# Fitting a helical minibinder to a DUF2267 protein

The binder covers a largely helical surface of a DUF2267 domain-containing protein from Alphaproteobacteria, where hydrophobic side chains lie among polar and charged ones.

Target: MDVQDIVNTVSQKAGLDQATTEKVVGTIFSVLEHEAEGTSASSFFAKIPGADALAQKYDVMAAPAGGGGGFLSSLQGALGGVLGEKAGALVNGLAALKASGLDLAQIQKAGETLVQQAEAAAGPDLTNQVLGSVPSLKSHLGLG

Starting binder, 72 residues: SLADILRREYYTNLITRRKSFTITKEVYKKHAGGGNEEDEEDFKEVLKLLRTHFKSRERKLLRELREAEANQ

Co-folded model of the target and the binder:
Amino acid sequence: MDVQDIVNTVSQKAGLDQATTEKVVGTIFSVLEHEAEGTSASSFFAKIPGADALAQKYDVMAAPAGGGGGFLSSLQGALGGVLGEKAGALVNGLAALKASGLDLAQIQKAGETLVQQAEAAAGPDLTNQVLGSVPSLKSHLGLG
Amino acid sequence: SLADILRREYYTNLITRRKSFTITKEVYKKHAGGGNEEDEEDFKEVLKLLRTHFKSRERKLLRELREAEANQ
Repeated sequence: MDVQDIVNTVSQKAGLDQATTEKVVGTIFSVLEHEAEGTSASSFFAKIPGADALAQKYDVMAAPAGGGGGFLSSLQGALGGVLGEKAGALVNGLAALKASGLDLAQIQKAGETLVQQAEAAAGPDLTNQVLGSVPSLKSHLGLG
Repeated sequence: SLADILRREYYTNLITRRKSFTITKEVYKKHAGGGNEEDEEDFKEVLKLLRTHFKSRERKLLRELREAEANQ
């Protein structure tokens, strides 16, 4: 099972188009890569061919949100120096998911489906390890 | 020592938490003035996200510090 299989399944089950789903999955993977402890993210991505490339394509730390003038955009800039990479990726990831236009229910459905597919591809132990290292992301996706 | 490193990380986490909440509230006040529903919802989501992050990190550091001190 590669990342495109996961994107296709999430798209189908969450009722999102492919481009939106790719962005959501890539954003979540980017947050995991930046926030996860130790080697758990790299071990997890090794089980899903293409996941690392998708996380890089949607890297939440590589390009700050543009000058839309909104609260989240301004906050990303103001907090960047204080938070660094860790919680900075969480804030930037939230901003990216909000910019996709999805409501919370859609984000949570996509997240639930993504975790089910990740458990199938990488096993429940490794999937729970990587998610457990990022409790803010896990909580935001409605997973605990 | 490991305990000294962990004490520094613990206090750094408390300071970063305080700065982050202060900055978040100041940016919200400047942008929203309390009237925009979308900004208020985003503000609440950010506070929850940061609270969970700092609380989890504090618990981890306290646990590790207690273990390091017990081994001294």

Binder helix 1 lies along the target's Phe71, Leu75 and Val82, while helix 2 runs from the target's Phe71 and Lys98 toward its Leu90, Ser136 and Glu37. All structures and binding outcomes here are computed, with nothing measured in the laboratory.

Each mutant is made from, and compared with, the incumbent, the best design so far. Residues belong to the binder unless marked as the target's.

## Around the target's Phe71, Val82 and Lys86

Problem: What does D39A do in helix 2?

Solution: The mutant ranks higher and becomes the incumbent. Asp39 rests against target Phe71, which alanine only grazes. Removing a carboxylate from beside an aromatic ring may lower the cost of shedding water.

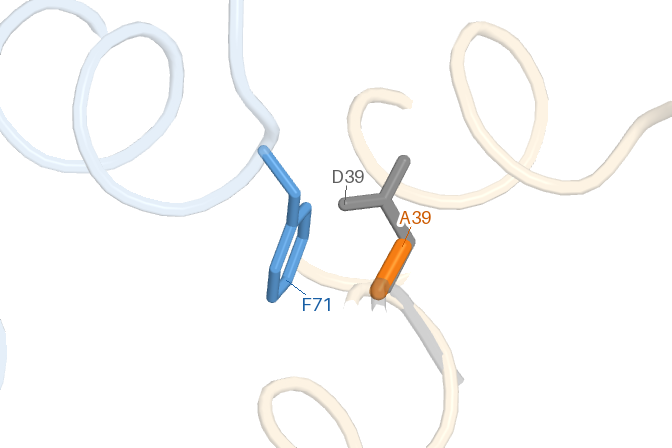
D39A beside target Phe71, with the old side chain gray, the new one orange and target residues blue. Here and below, any dashes link polar atoms that lie close in one sampled model; the text goes by what most predictions agree on, which may be fewer bonds.

Problem: How do K19R in helix 1 and R57E in helix 2 fare together?

Solution: The pair is superior by the score, and both are kept. Arg19 lies against target Val82, which lysine only brushed. Arg57 had no lasting partner, whereas Glu57 forms a salt bridge with target Lys86, despite approaching the like-charged target Glu37. This mutant cannot apportion the credit.

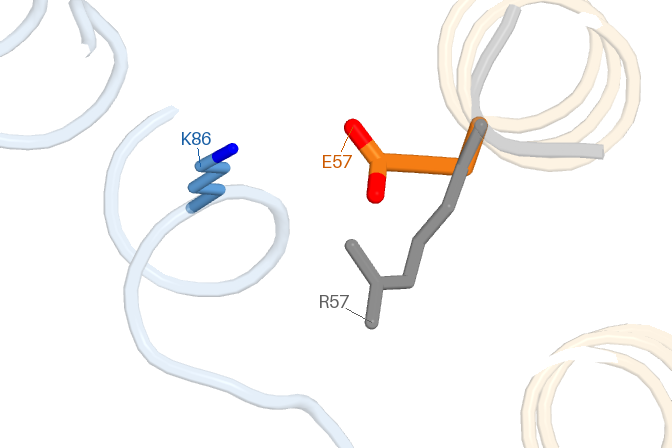
R57E with target Lys86.

Problem: What follows from I23M in helix 1?

Solution: The ranking holds level, so Ile23 stays. Methionine retains isoleucine's contacts with target Ala78 and Leu79 and adds target Val82. Either hydrophobic side chain seems adequate.

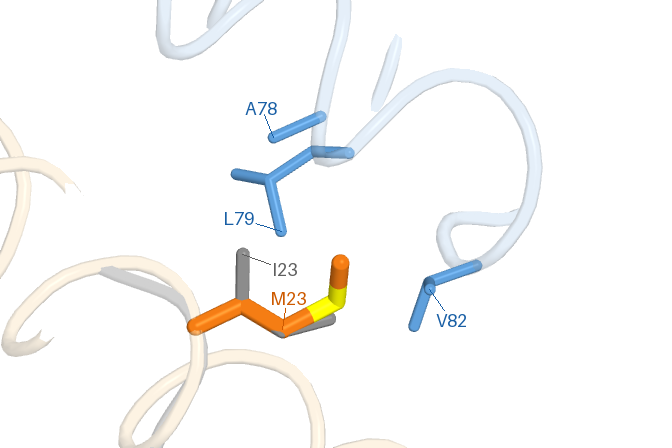
I23M with target Ala78, Leu79 and Val82.

Problem: How does R19L compare?

Solution: It roughly ties with the incumbent, which keeps Arg19. Leucine only skims target Val82, so neither arginine's closer contact nor its charge appears essential.

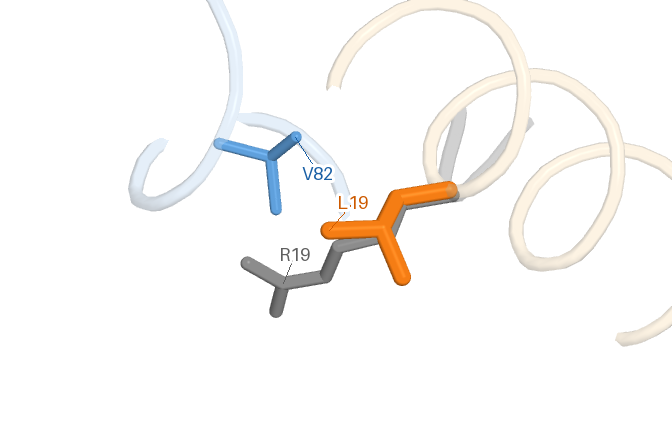
R19L with target Val82.

## The periphery and the hydrophobic face

Problem: What is the effect of E26Q in helix 1?

Solution: This mutant ranks higher and takes over. Neither side chain holds a target contact, although a backbone hydrogen bond to target Ser136 shifts from Leu49 to His53. The contacts leave the gain unexplained.

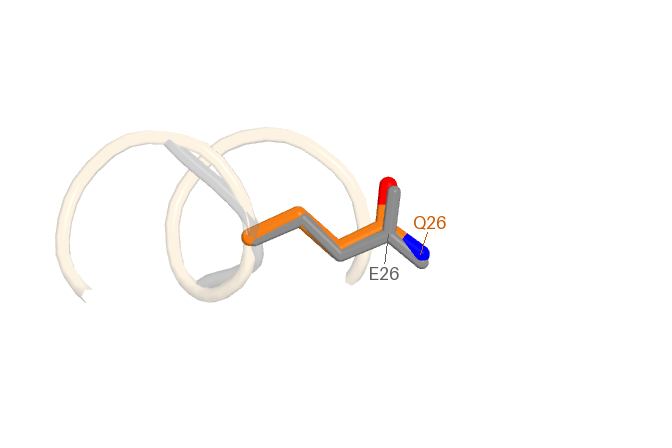
E26Q, with no target residue near enough to draw.

Problem: Where does K48N, in helix 2, rank?

Solution: Higher, and it is carried forward. Lysine grazes target Ser139, while asparagine has no regular partner. Elsewhere, Asp42 settles against target Lys98 and Leu49 regains its bond to target Ser136, so the benefit may be indirect.

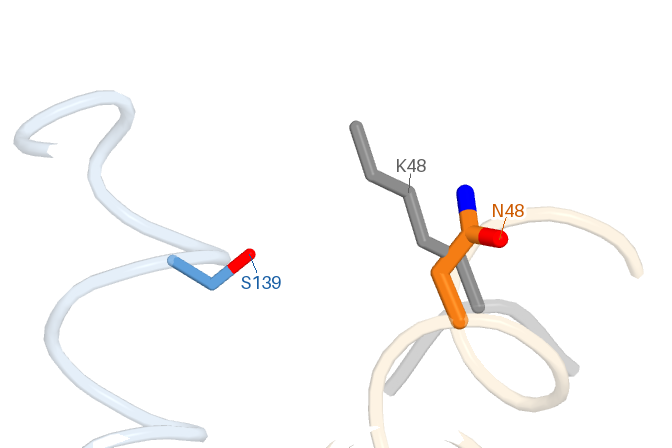
K48N with target Ser139.

Problem: What happens with S20D in helix 1?

Solution: The mutant is far inferior by the score and is discarded. Serine lightly touches target Leu79, Val82 and Leu83; aspartate skims the same leucines and target Ala87. These nonpolar neighbors cannot compensate a charge, which probably explains the penalty.

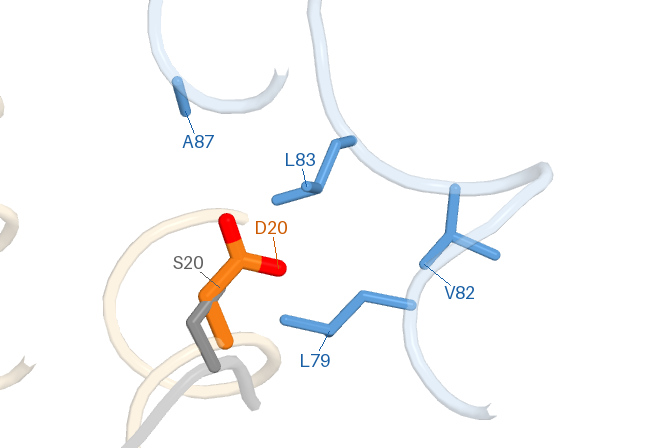
S20D with target Leu79, Val82, Leu83 and Ala87.

Problem: How do D42W and H53G, both in helix 2, perform?

Solution: They rank far lower, and neither is kept. Tryptophan adds contacts with target Leu94, Leu104 and Ile107, but Asp42's salt bridge to target Lys98 disappears, as does Glu45's. Glycine gives up His53's contacts with target Lys86, Ala87 and Leu90 and its backbone bond to target Ser136. Either mutation could be responsible.

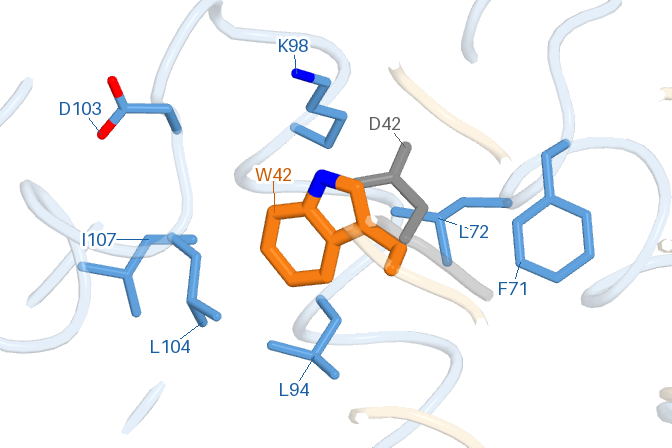
D42W with target Phe71, Leu72, Leu94, Lys98, Asp103, Leu104 and Ile107.

Problem: What comes of I5R in helix 1?

Solution: The score is essentially unchanged, and Ile5 remains. Neither side chain engages the target, consistent with a position outside the interface.

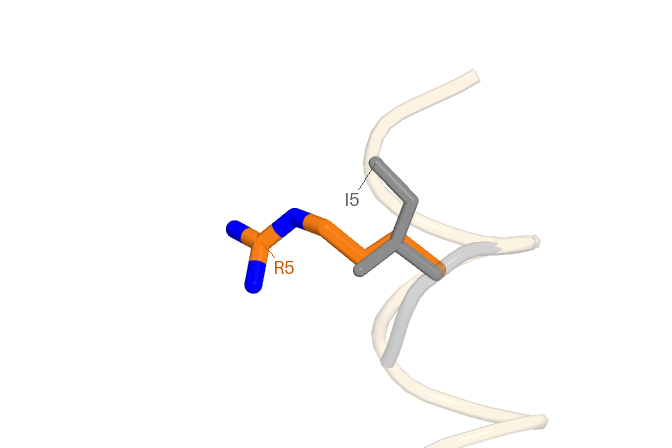
I5R, with no target residue within drawing range.

## The target's Phe71 and its two interface lysines

Problem: How does Y28V fare in helix 1?

Solution: It ranks lower and is dropped. Valine still meets target Phe71, but Leu50 trades target Leu83 for target Val91. Tyrosine's broad ring may support the arrangement better than a small, branched side chain.

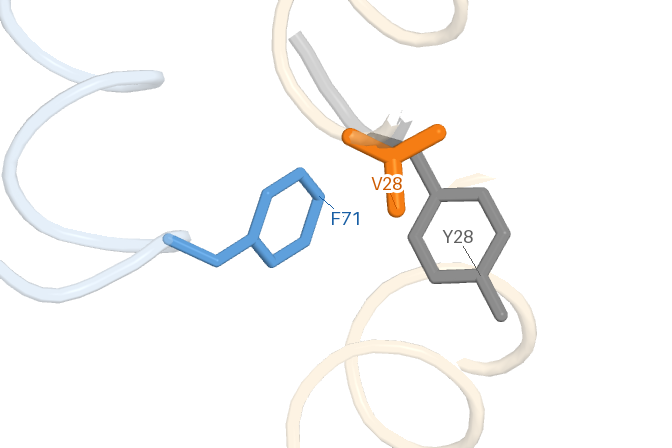
Y28V with target Phe71.

Problem: What do I15T in helix 1 and F43Y in helix 2 do together?

Solution: They leave the ranking about even, and the incumbent stands. Position 15 makes no persistent contact either way. Tyrosine, like phenylalanine, lies against target Phe71, and its hydroxyl appears tolerated.

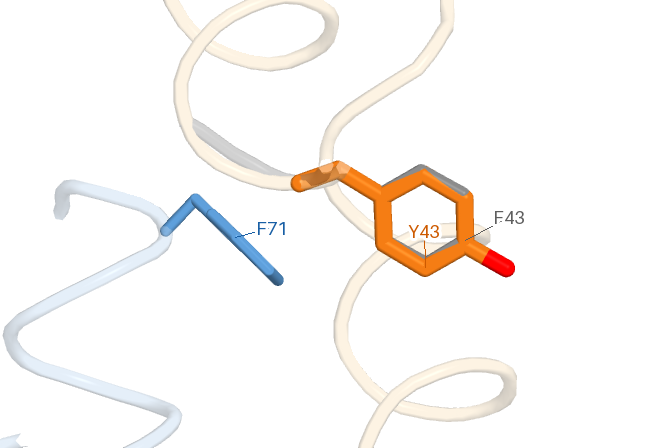
F43Y with target Phe71.

Problem: What is the result of E57K?

Solution: By the score it is far inferior, so Glu57 stays. The salt bridge to target Lys86 vanishes and lysine finds no replacement, much as the original arginine found no partner. That bridge apparently outweighs any repulsion from target Glu37.

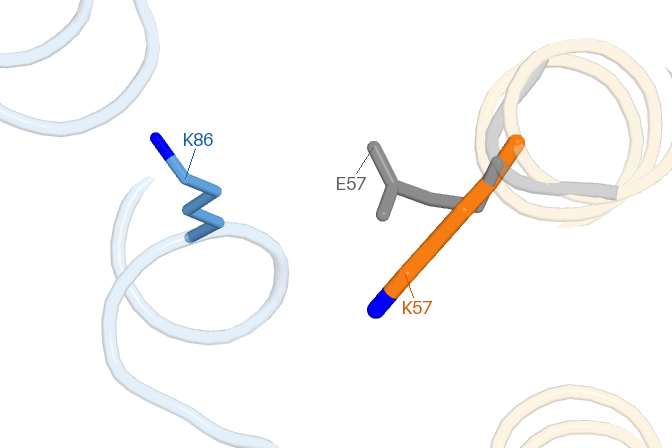
E57K with target Lys86.

Problem: How does E45G compare in helix 2?

Solution: The mutant ranks lower and is set aside. Glutamate lies along target Leu94, Leu104 and His140 and pairs with target Lys98. Glycine retains only a faint touch on target Leu94, and may also loosen the helix.

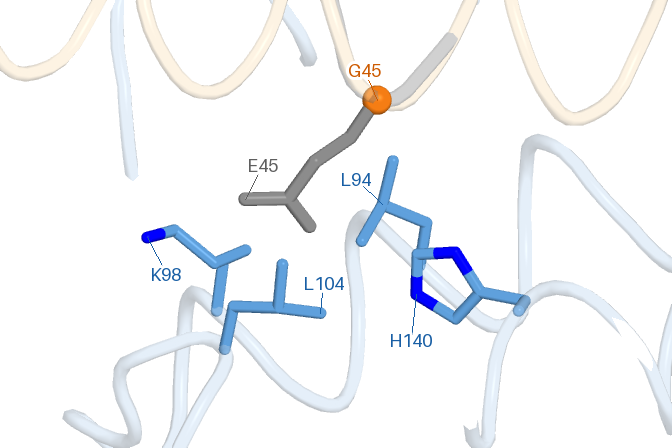
E45G with target Leu94, Lys98, Leu104 and His140.

Problem: What does Y28L do?

Solution: It is inferior by the score, leaving Tyr28 in place. Leucine reaches target Phe71, but as with valine, Glu45 loses touch with target Leu94. Both results suggest that an aliphatic group cannot fully replace this ring.

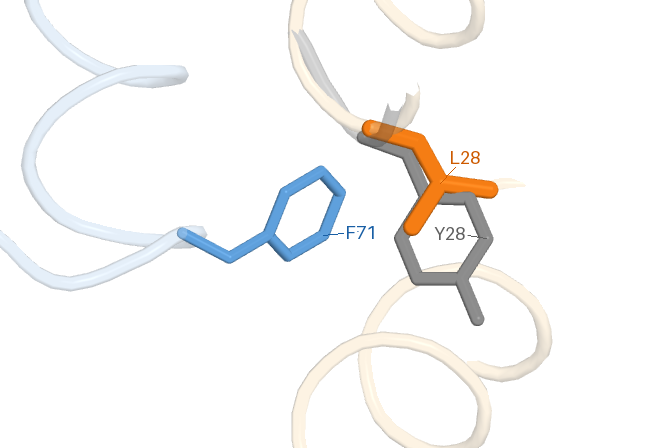
Y28L with target Phe71.

## The target's Val82, Leu75 and Leu94 regions

Problem: Where does R19Y rank?

Solution: Lower, so Arg19 is retained. Tyrosine only brushes target Val82, but so did leucine, without penalty. The bulky ring may instead disturb the fit nearby, where Leu50 loses target Leu83.

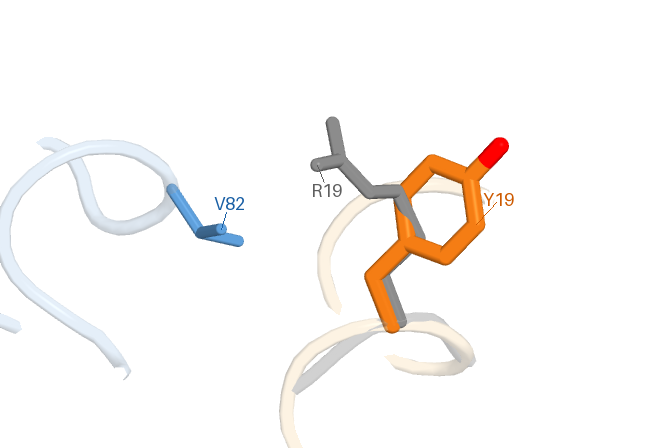
R19Y with target Val82.

Problem: What follows from F43L with L49I in helix 2?

Solution: The mutant ranks lower and is not adopted. Leu43 still meets target Phe71. Ile49 keeps target Leu90, Leu94 and His140 but loses target Ser136, including the backbone hydrogen bond. The lost ring, the altered branching or both could matter.

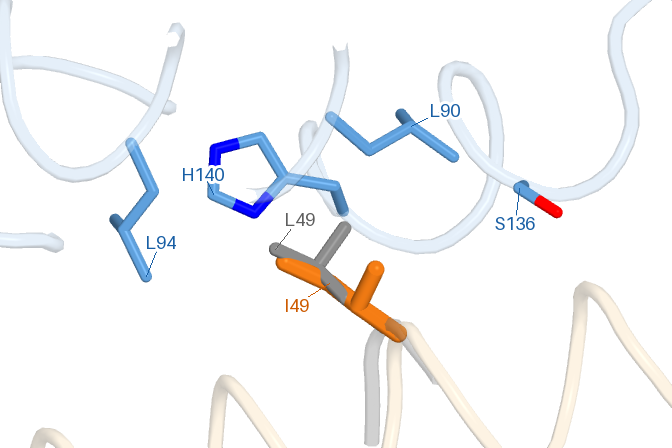
L49I with target Leu90, Leu94, Ser136 and His140.

Problem: How do V27I in helix 1 and E57M fare?

Solution: Together they are inferior by the score, and both are dropped. Isoleucine adds target Ala78 to valine's contacts with target Phe71, Ser74 and Leu75. Methionine forfeits the bridge to target Lys86, a plausible cause given E57K, although V27I is not tested alone.

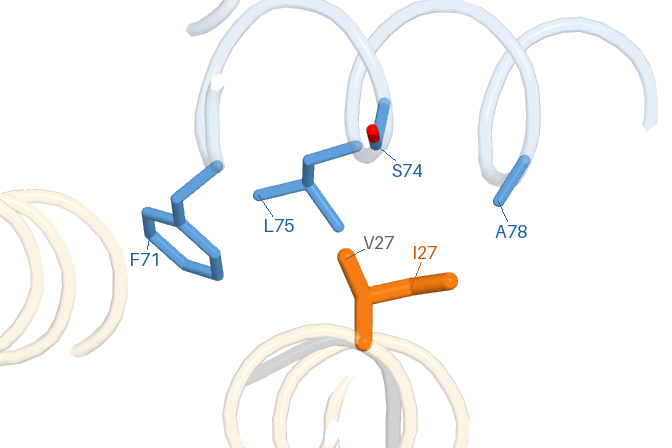
V27I with target Phe71, Ser74, Leu75 and Ala78.

Problem: What is the effect of E45H?

Solution: It ranks far lower, and Glu45 stays. Histidine preserves contact with target Leu94, Leu104 and His140, even hydrogen bonding to the last. However, the bridge to target Lys98 passes to Glu38, and Leu49 loses target Leu94 and its bond to target Ser136. Glycine also removes the charge, so histidine's larger penalty may reflect crowding.

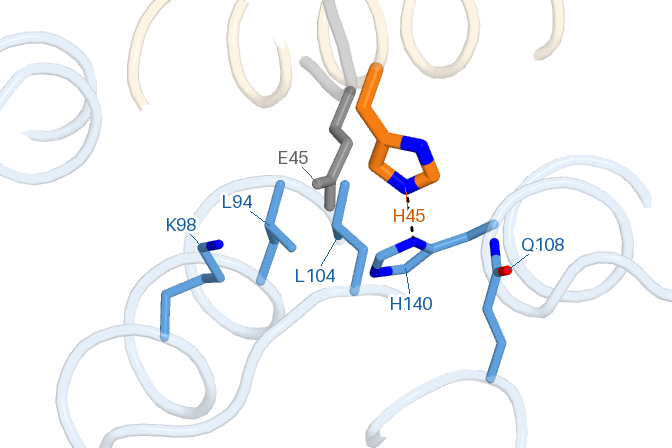
E45H with target Leu94, Lys98, Leu104, Gln108 and His140.

## The interface as a whole

The best design carries K19R, E26Q, D39A, K48N and R57E. It ranks far higher than the start, and its interface is predicted with confidence.

Final binder: SLADILRREYYTNLITRRRSFTITKQVYKKHAGGGNEEAEEDFKEVLNLLRTHFKSEERKLLRELREAEANQ

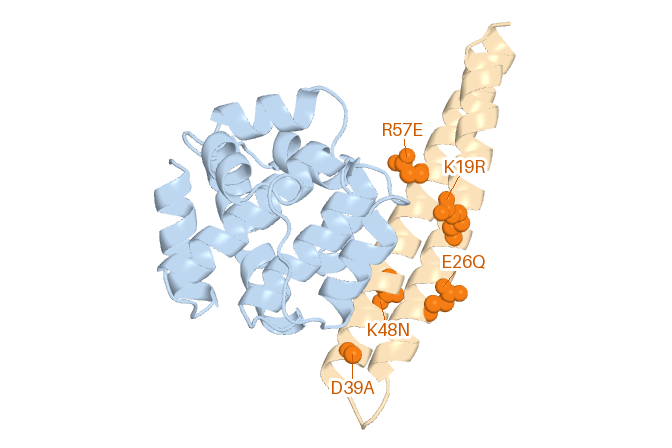
The final complex, target pale blue and binder pale orange, with side chains that differ from the start as orange spheres.

The predictions favor a hydrophobic center flanked by matched charges. Around target Phe71, they prefer tyrosine at 28 and alanine over aspartate at 39, and accept either phenylalanine or tyrosine at 43. Ile23, Val27, Val46, Leu49 and Leu50 cover the target's leucine-rich face, while His31 and His53 add hydrogen bonds, though of these only position 23 is varied alone.

Target Lys86 calls for glutamate at 57, and target Lys98 for glutamate at 45, accompanied by Asp42. At the margins, the predictions favor Gln26 and Asn48 for unclear reasons, and allow arginine or leucine at 19.

The choices to avoid are aspartate at 20, tyrosine at 19, valine or leucine at 28, and loss of the acid at 45 or 57. Extra contacts alone do not ensure stronger predicted binding.